Q: A phenylalanine stands out from a helix of the recombination protein RecR, beside a methionine and a second phenylalanine. How does an 82-residue minibinder meet that surface?

The target is: MHKDSNIIDELIFSFAQLPGLGNRSARRIVLYLMQDKEVRIKNLNNQLTSVLNNIMECDYCGNLDIVSICNICKHSERDSSTIAVVESVADLWALERSKVFKGWYHVLGKTLSAVSGNDAVNSLKLPKLLNRIREYKVQEIILATNSTIDGQMTAFFVIDYLKDENLKISKLASGIPLGGELDYLDEGTLLAAFKARQSHDLL

The starting binder is: MRVRVENEDYEVKVPRDKGKVFLGIEQNGEIPLFAKDGEKVVSQHAKDTEELRRLMEKLADAETEEEIREAAKEIIRFAKSQ

Computed backbone of the complex, before any changes:
């Protein structure tokens, strides 16, 4: 494929690189956009540009928002005594959509196995988490990582990092299927998991 | 890595960080976890005994994939005996 010879093919290729899309879907999307370029392409481009210029990572929890301290972390009615630890922003957004959790979050951003250096503590942003626990006298950490081997090992690492803190540490309940991702669970399932959460002593 | 013990297959991961070694063993949806930090061993599956410390030390000292595989097999056998 000659990159300089066809801007349409380059756009299709770019869409095909997105998660969940293949060449067939990417081609269909681009054709749709071109059928009314002054509305469809222009509107999409303006929205992408707005996100590009404004999106940032929350300084406290690692959520994505258009301000440096996200609306969750600055909201005065959130329960500052409880932090839910999640692997990704997608998991955070799933919990927010369900409206079952009222505390704060910490987004790890990756799993222990995906850390490429000998510095998992900084890669998982654990010093920020510890500072927040101490500053706001957080009383409970809820481990809401995925039920995969990677998620459970990462939770295990976080527990070990926090072992000397005076904290209650819980895991979301066993009602979540092993190997499941929180993003695919409905509100009722998530609510049940929070209500039935089990206390976790340091191993 | 994939490990076979007594005709059963296990998925094993052995991440390391700053002298700590971790071991995750997955089979049929169960995931026993072990960690070694210096002299101590922490596990939700087994008690911190001298035998477990010896096995985790062997894992911590393993350098090749084959050494890691053999050390993991010994720990799997130990965990099954508990």
């Amino acid at each position: 494929m000659h990159k300089d010879s066809n801007i349409i093919d380059e756009l299709i290729f770019s869409f095909a690189q997105l998660p969940g899309l293949g060449n067939r879907s990417a081609r269909r999307i681009v054709l749709y956009l071109m059928q009314d370029k002054e509305v469809r392409i222009k509107n999409l481009n303006n929205q992408l540009t707005s996100v590009l210029n404004n999106i940032m990572e929350c300084d406290y929890c690692g959520n994505l928002d258009i301000v440096s301290i996200c609306n969750i972390c600055k909201h005065s009615e959130r329960d500052s005594s409880t932090i839910a630890v999640v692997e990704s922003v997608a998991d955070l957004w799933a919990l927010e959509r369900s409206k079952v959790f009222k505390g704060w979050y910490h987004v790890l951003g990756k799993t222990l196995s995906a850390v490429s250096g000998n510095d998992a503590v900084n890669s998982l942003k654990l010093p920020k988490l510890l500072n927040r626990i101490r500053e706001y006298k957080v009383q409970e950490i809820i481990l809401a990582t995925n039920s995969t081997i990677d998620g459970q090992m990462t939770a295990f690492f976080v527990i070990d990092y926090l072992k000397d803190e005076n904290l209650k540490i819980s895991k979301l309940a066993s009602g979540i299927p092993l190997g499941g991702e929180l993003d695919y669970l409905d509100e009722g399932t998530l609510l049940a998991a929070f209500k039935a959460r089990q206390s976790h002593d340091l191993l | 890595m994939r490990v076979r013990v007594e005709n059963e297959d296990y998925e094993v991961k052995v991440p390391r960080d700053k002298g700590k070694v971790f071991l995750g063993i997955e089979q049929n949806g169960e995931i026993p976890l072990f960690a070694k930090d210096g002299e101590k061993v922490v596990s939700q599956h087994a008690k911190d005994t001298e035998e477990l410390r010896r096995l985790m030390e062997k894992l911590a000292d393993a350098e090749t994939e084959e050494e890691i595989r053999e050390a993991a097999k010994e720990i799997i056998r130990f965990a099954k005996s508990q």

A: Mostly through its strands. Binder F22, L33, A35 and V42 surround that residue, RecR's F156, while binder K13, K20 and D37 form salt bridges with target D150, D160 and K163, respectively. All structures and shifts in binding here come from computation, not experiment.

Q: What do P15F in the binder's second strand and Q44E in a loop do together?

A: They are predicted to strengthen binding greatly, and this variant becomes the current lead. P15 touches target L112 and M153; the larger F15 lies against L112, V115, A120 and F157. Position 44 leaves target L203 for a salt bridge with K171 and a hydrogen bond to H200. Both nonpolar burial and charge pairing may help, but their shares cannot be separated.

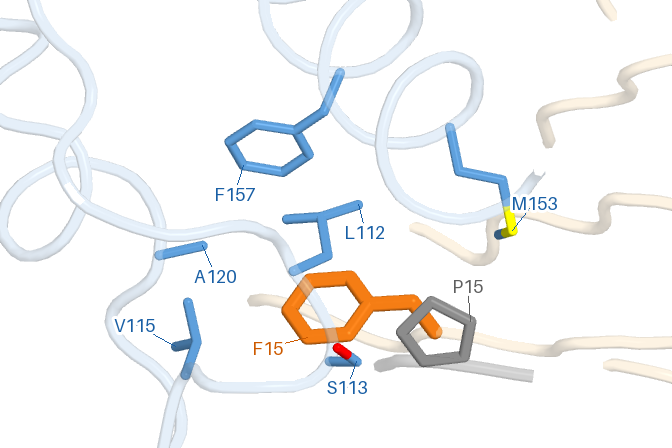
P15F is shown with the old side chain gray, the new one orange, and target residues including L112, V115, A120 and F157 blue. Here and below, any dashes link polar atoms that lie close in one sampled model; some don't hold up in repeat predictions, and the text doesn't count them.

Q: How about K18Q, in a binder loop?

A: It is predicted to be tolerated, without gain, so K18 stays. The lysine's hydrogen bonds with target N118 give way to a glancing contact, suggesting they contribute little.

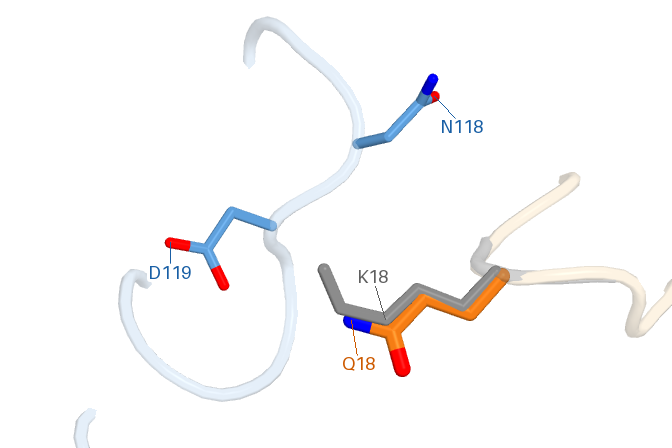
K18Q is shown with target N118 and D119.

Q: And K13I, in the second strand?

A: It underperforms in silico. Isoleucine still meets target I149 and M153 but loses the packing and salt bridge with D150. Binder D17 also loses its hydrogen bonds to the target backbone.

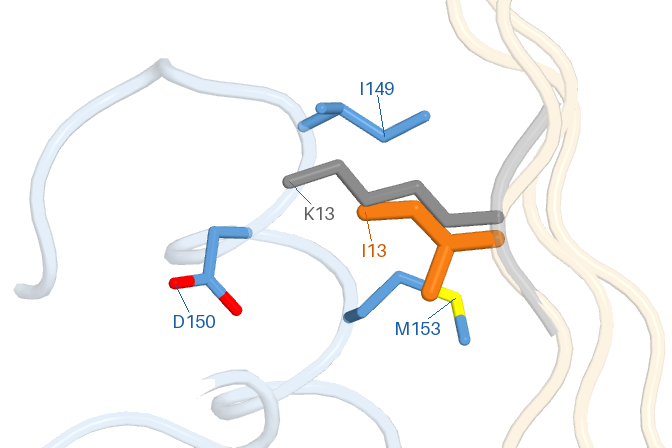
K13I appears beside target I149, D150 and M153.

Q: What happens with F15K?

A: Predicted binding hardly moves, and F15 is retained. Lysine keeps target L112 and replaces the ring's other contacts with hydrogen bonds to the backbone of V115 and G117. These may compensate for the lost packing.

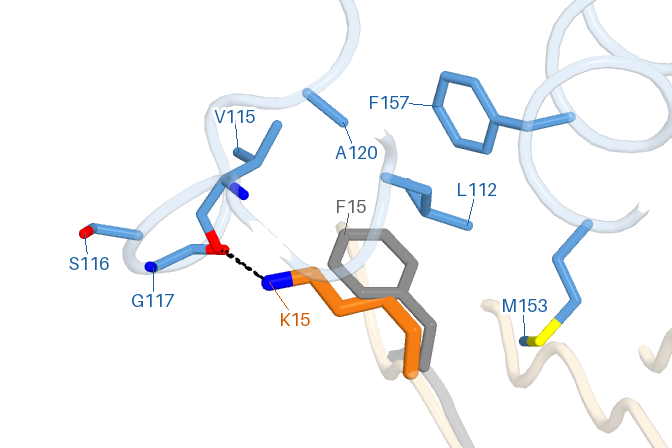
F15K is drawn among target L112, V115, G117 and F157.

Q: How does K13V compare?

A: It comes out level with the current lead in silico and is not kept. Like isoleucine, valine touches target I149 and M153 and gives up D150, so losing that salt bridge cannot alone explain the isoleucine result.

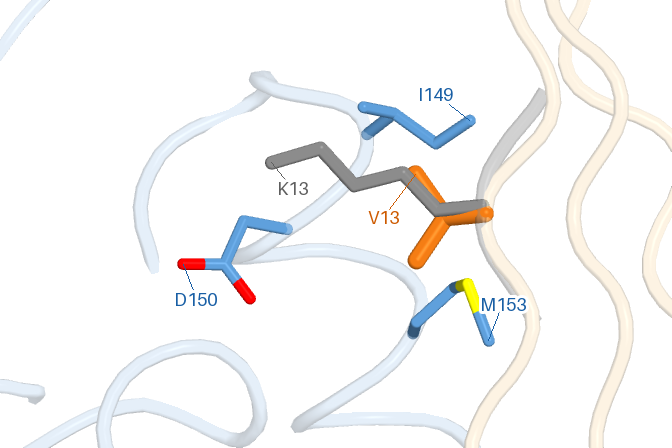
K13V is shown against target I149, D150 and M153.

Q: And K13M?

A: The calculation favors it, and it joins the current lead. Methionine forfeits the salt bridge but still rests against target I149, D150 and M153, and also reaches L112 and S113. A flexible, uncharged chain seems to suit the space between the target's helix and loop.

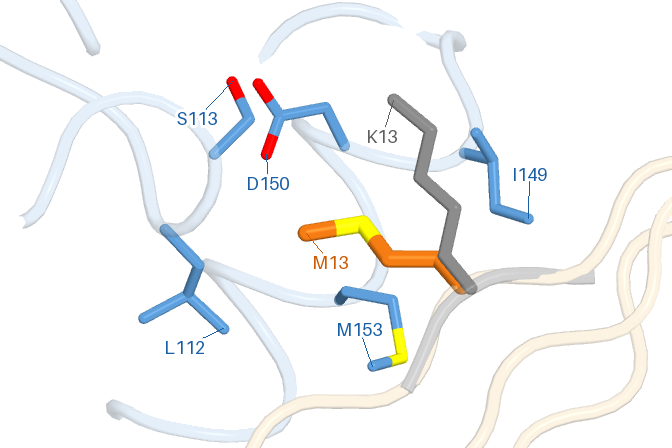
K13M appears with target L112, S113, I149, D150 and M153.

Q: What does M13L do from there?

A: It is predicted to weaken binding. Leucine holds the helix contacts but loses target L112 and S113, and binder F15 parts from target F157. Both side chains are hydrophobic, so shape is the likely difference.

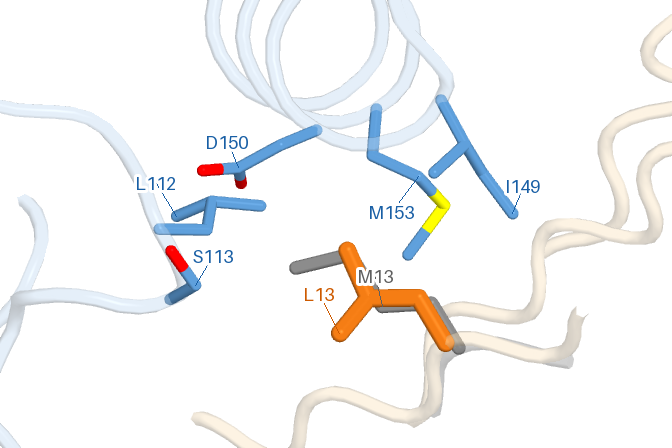
M13L is drawn with target L112, S113, I149, D150 and M153.

Q: What about D17W, farther along that strand?

A: It slightly outperforms the current lead in silico and is carried forward. Aspartate touches target F157 and hydrogen-bonds to the A120 backbone; tryptophan lies against F157 and V121. Binder F15 also gains target S116 and G117, while binder E44 loses its salt bridge. The added packing may narrowly outweigh the polar losses.

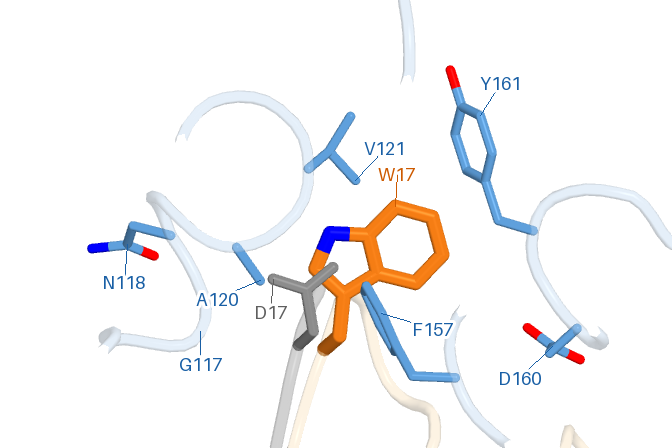
D17W is shown near target A120, V121 and F157.

Q: How does N7G fare together with W17H?

A: The pair is neutral in the calculation and is left aside. Binder loop position 7 has no lasting target contact either way. Histidine keeps target F157 and trades V121 for a hydrogen bond to the G117 backbone, and binder E44 regains its salt bridge, plausibly an even exchange.

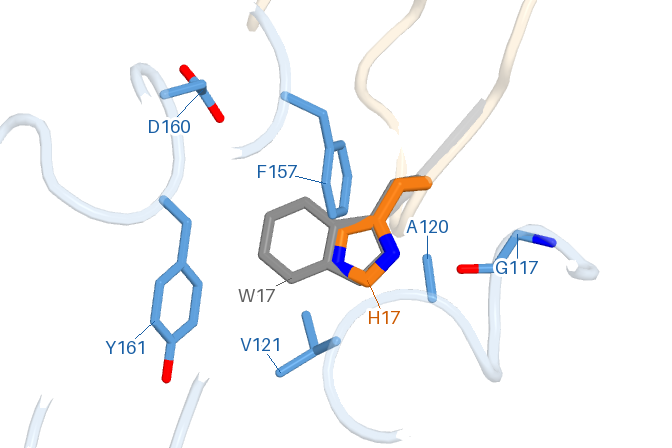
W17H appears with target G117, V121 and F157.

Q: And M13R with the loop mutation I31Y?

A: That variant is slightly disfavored by the calculation. Arginine pairs with target D150 but lacks methionine's contacts with L112 and S113. Tyrosine keeps target T148, I149 and Q152, loses L178, and hydrogen-bonds to the S147 backbone. The new polar links bring no net benefit, though neither mutation can be blamed individually.

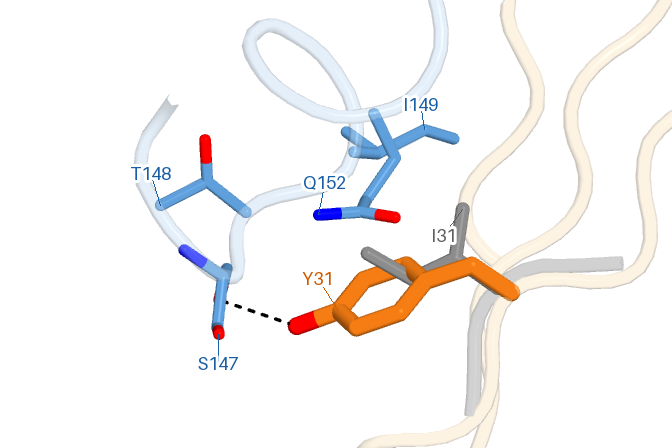
I31Y is shown with target S147, T148, I149 and Q152, with the old binder overlaid on the new pose.

Q: What is the effect of M13A?

A: It is predicted to weaken binding slightly. Alanine still touches target I149 and M153 but falls short of L112, S113 and D150. It costs less than leucine, which suggests that ill-fitting bulk can be worse here than empty space.

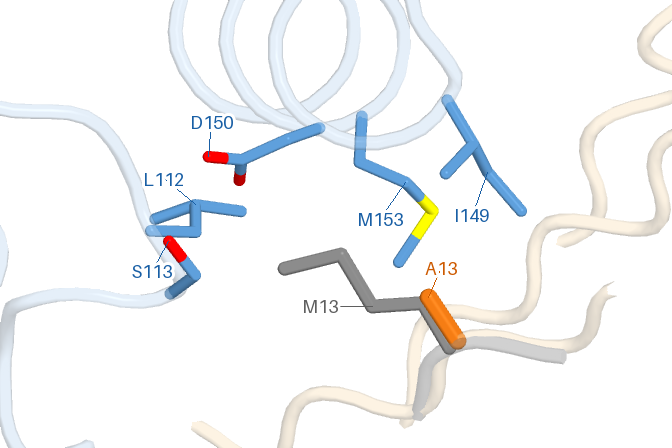
M13A is drawn beside target L112, S113, I149, D150 and M153.

Q: How does M13L behave now that the binder carries W17?

A: It again underperforms in silico, so M13 stays. Leucine meets only target I149 and M153, and the return of the salt bridge between binder E44 and target K171 apparently does not make up the difference.

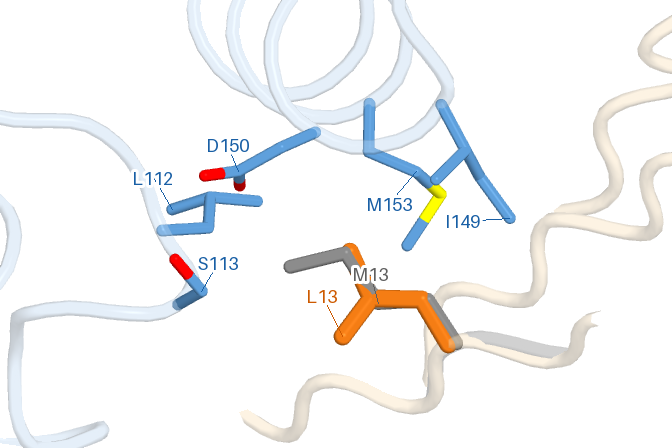
M13L appears among target L112, S113, I149, D150 and M153.

Q: What about V12W in the second strand with G29F in a loop?

A: Together they are predicted to be damaging. Before and after, position 12 only grazes target I149 and position 29 only grazes target L178. Meanwhile, binder E11 and E26 lose their contacts with I149. The rings may disturb their neighbors without finding a surface of their own.

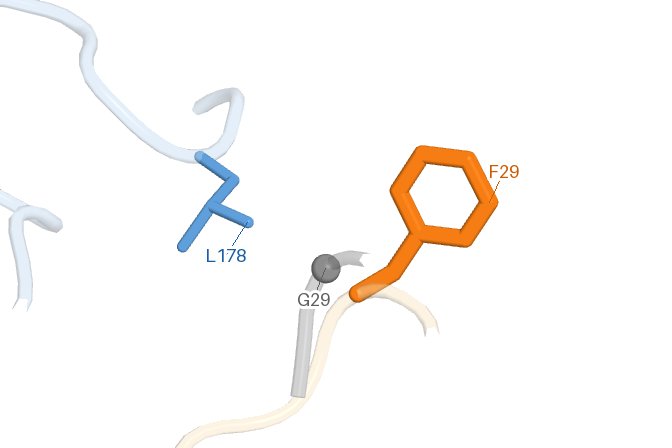
G29F is shown with target L178.

Q: And K18N with A35L, in the fourth strand?

A: The calculation slightly favors this pair, and both enter the current lead. Position 18 has no steady target contact as either residue. Alanine at 35 touches target F156, whereas leucine extends to D160 too. That makes leucine the likelier contributor, although no variant isolates it.

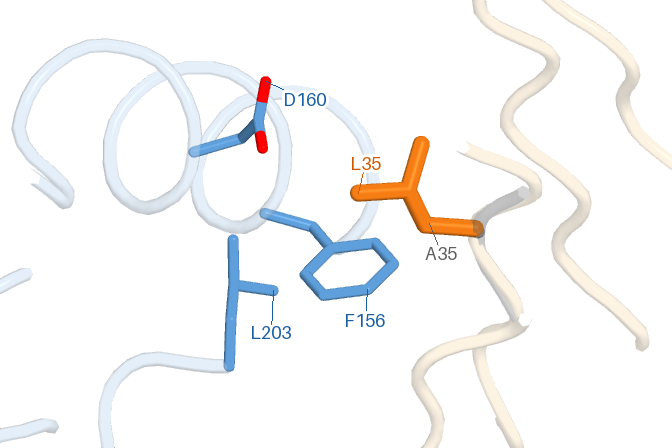
A35L appears beside target F156, D160 and L203.

Q: What comes of L23K, in the third strand, with E44Q?

A: They are predicted to weaken binding severely. The binder can no longer be placed reliably, so its new contacts are unknown. In the current lead, L23 barely brushes target M153, and E44 hydrogen-bonds to target H200. Lysine might disrupt the binder's own hydrophobic packing, or the charge at 44 might matter; the cause is unresolved.

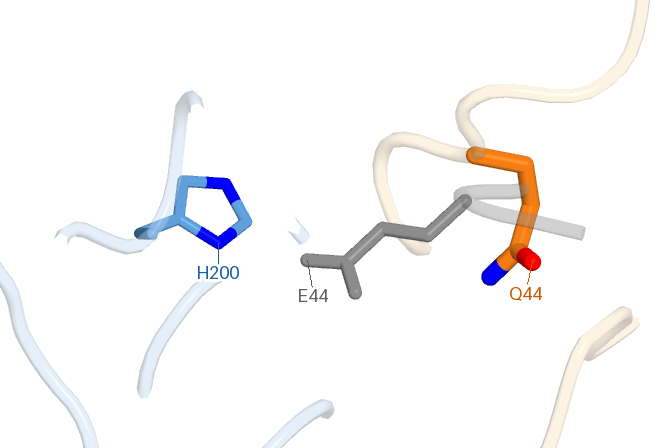
E44Q is drawn with target H200.

Q: How does K20S, also in the third strand, turn out?

A: It is disfavored by the calculation. Lysine forms a salt bridge with target D160, despite the like charge of target K163 nearby, while serine makes no lasting contact. The attraction seems to be worth more than the repulsion costs.

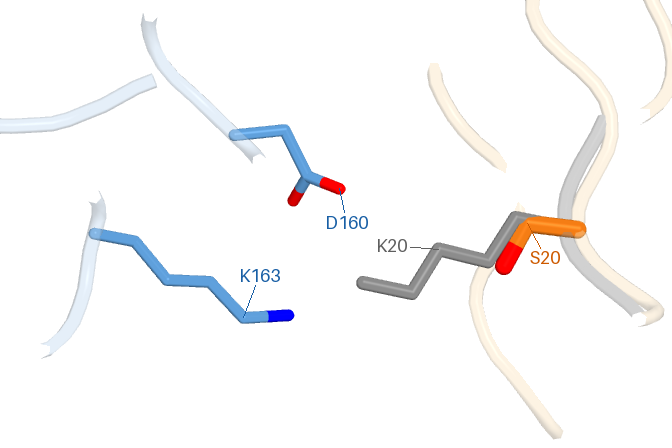
K20S is shown with target D160 and K163.

Q: What about L35K?

A: It is predicted to be tolerated, with no advantage, so L35 stays. Lysine's long chain still rests on target F156, and its tip pairs with D160 but also approaches target K163. Those effects may roughly cancel.

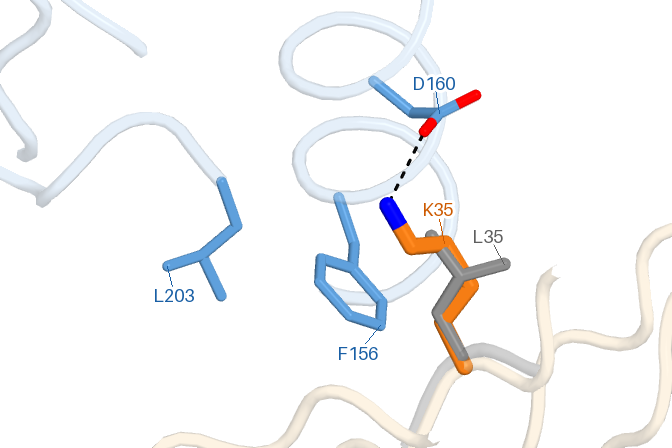
L35K appears with target F156, D160 and L203.

Q: And F22M in the third strand with V42W in the fifth?

A: The variant ties with the current lead in silico and is not adopted. Methionine keeps target M153 and F156 but loses F157 and D160. Tryptophan adds target F156 and H200 to valine's contact with L203. A gain at one position could be masking a loss at the other.

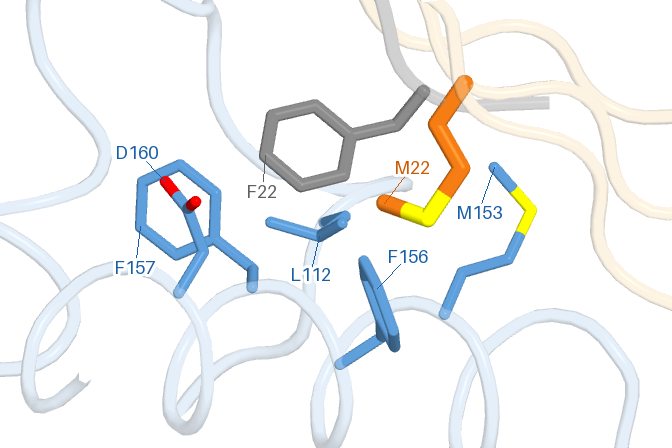
F22M is drawn among target M153, F156, F157 and D160.

Q: What does V42I do?

A: Predicted binding is essentially unchanged, and V42 remains. Isoleucine leaves target L203 and only skims F156, so that valine contact appears dispensable.

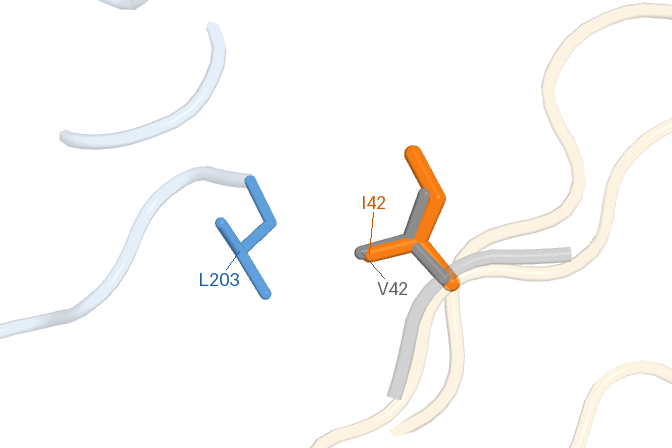
V42I is shown beside target L203.

Q: Which design ranks highest overall?

A: The one carrying K13M, P15F, D17W, K18N, A35L and Q44E. It far outperforms the starting binder in silico, and its interface is modelled with confidence.

Its sequence is: MRVRVENEDYEVMVFRWNGKVFLGIEQNGEIPLFLKDGEKVVSEHAKDTEELRRLMEKLADAETEEEIREAAKEIIRFAKSQ

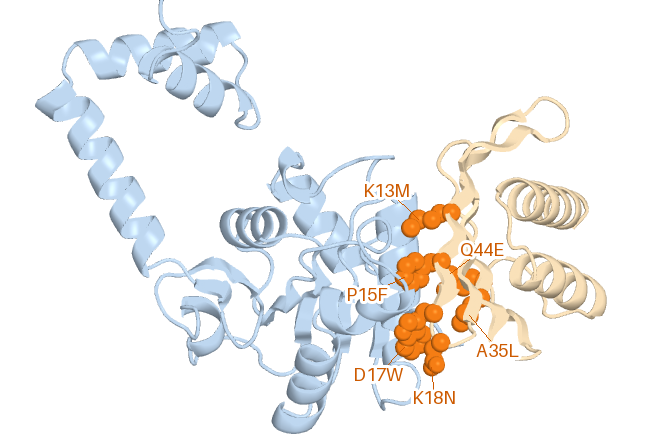
The whole final complex shows the target in pale blue and the binder in pale orange, with side chains that differ from the start as orange spheres.

Q: What does this target want from a binder?

A: The predictions favor a largely nonpolar face covering the target helix at I149, M153, F156 and F157 and extending toward the L112 loop. Binder F22, I31, L33 and L35 cover the helix, with lysine also accepted at 35. Position 13 is particular about shape: methionine, which reaches both helix and loop, does best. Aromatic residues suit 15 and 17, although polar replacements that hydrogen-bond to the target backbone can keep pace.

Around that patch, the predictions favor lysine at binder position 20, opposite target D160. Glutamate at 44, near target H200 and K171, is worth keeping, though its support comes only from paired mutations. Binder positions 18 and 42 look permissive.

The calculations argue against leucine or isoleucine at 13, shortening K20 to serine, adding large rings at both 12 and 29, and above all combining a lysine at 23 with the loss of the charge at 44.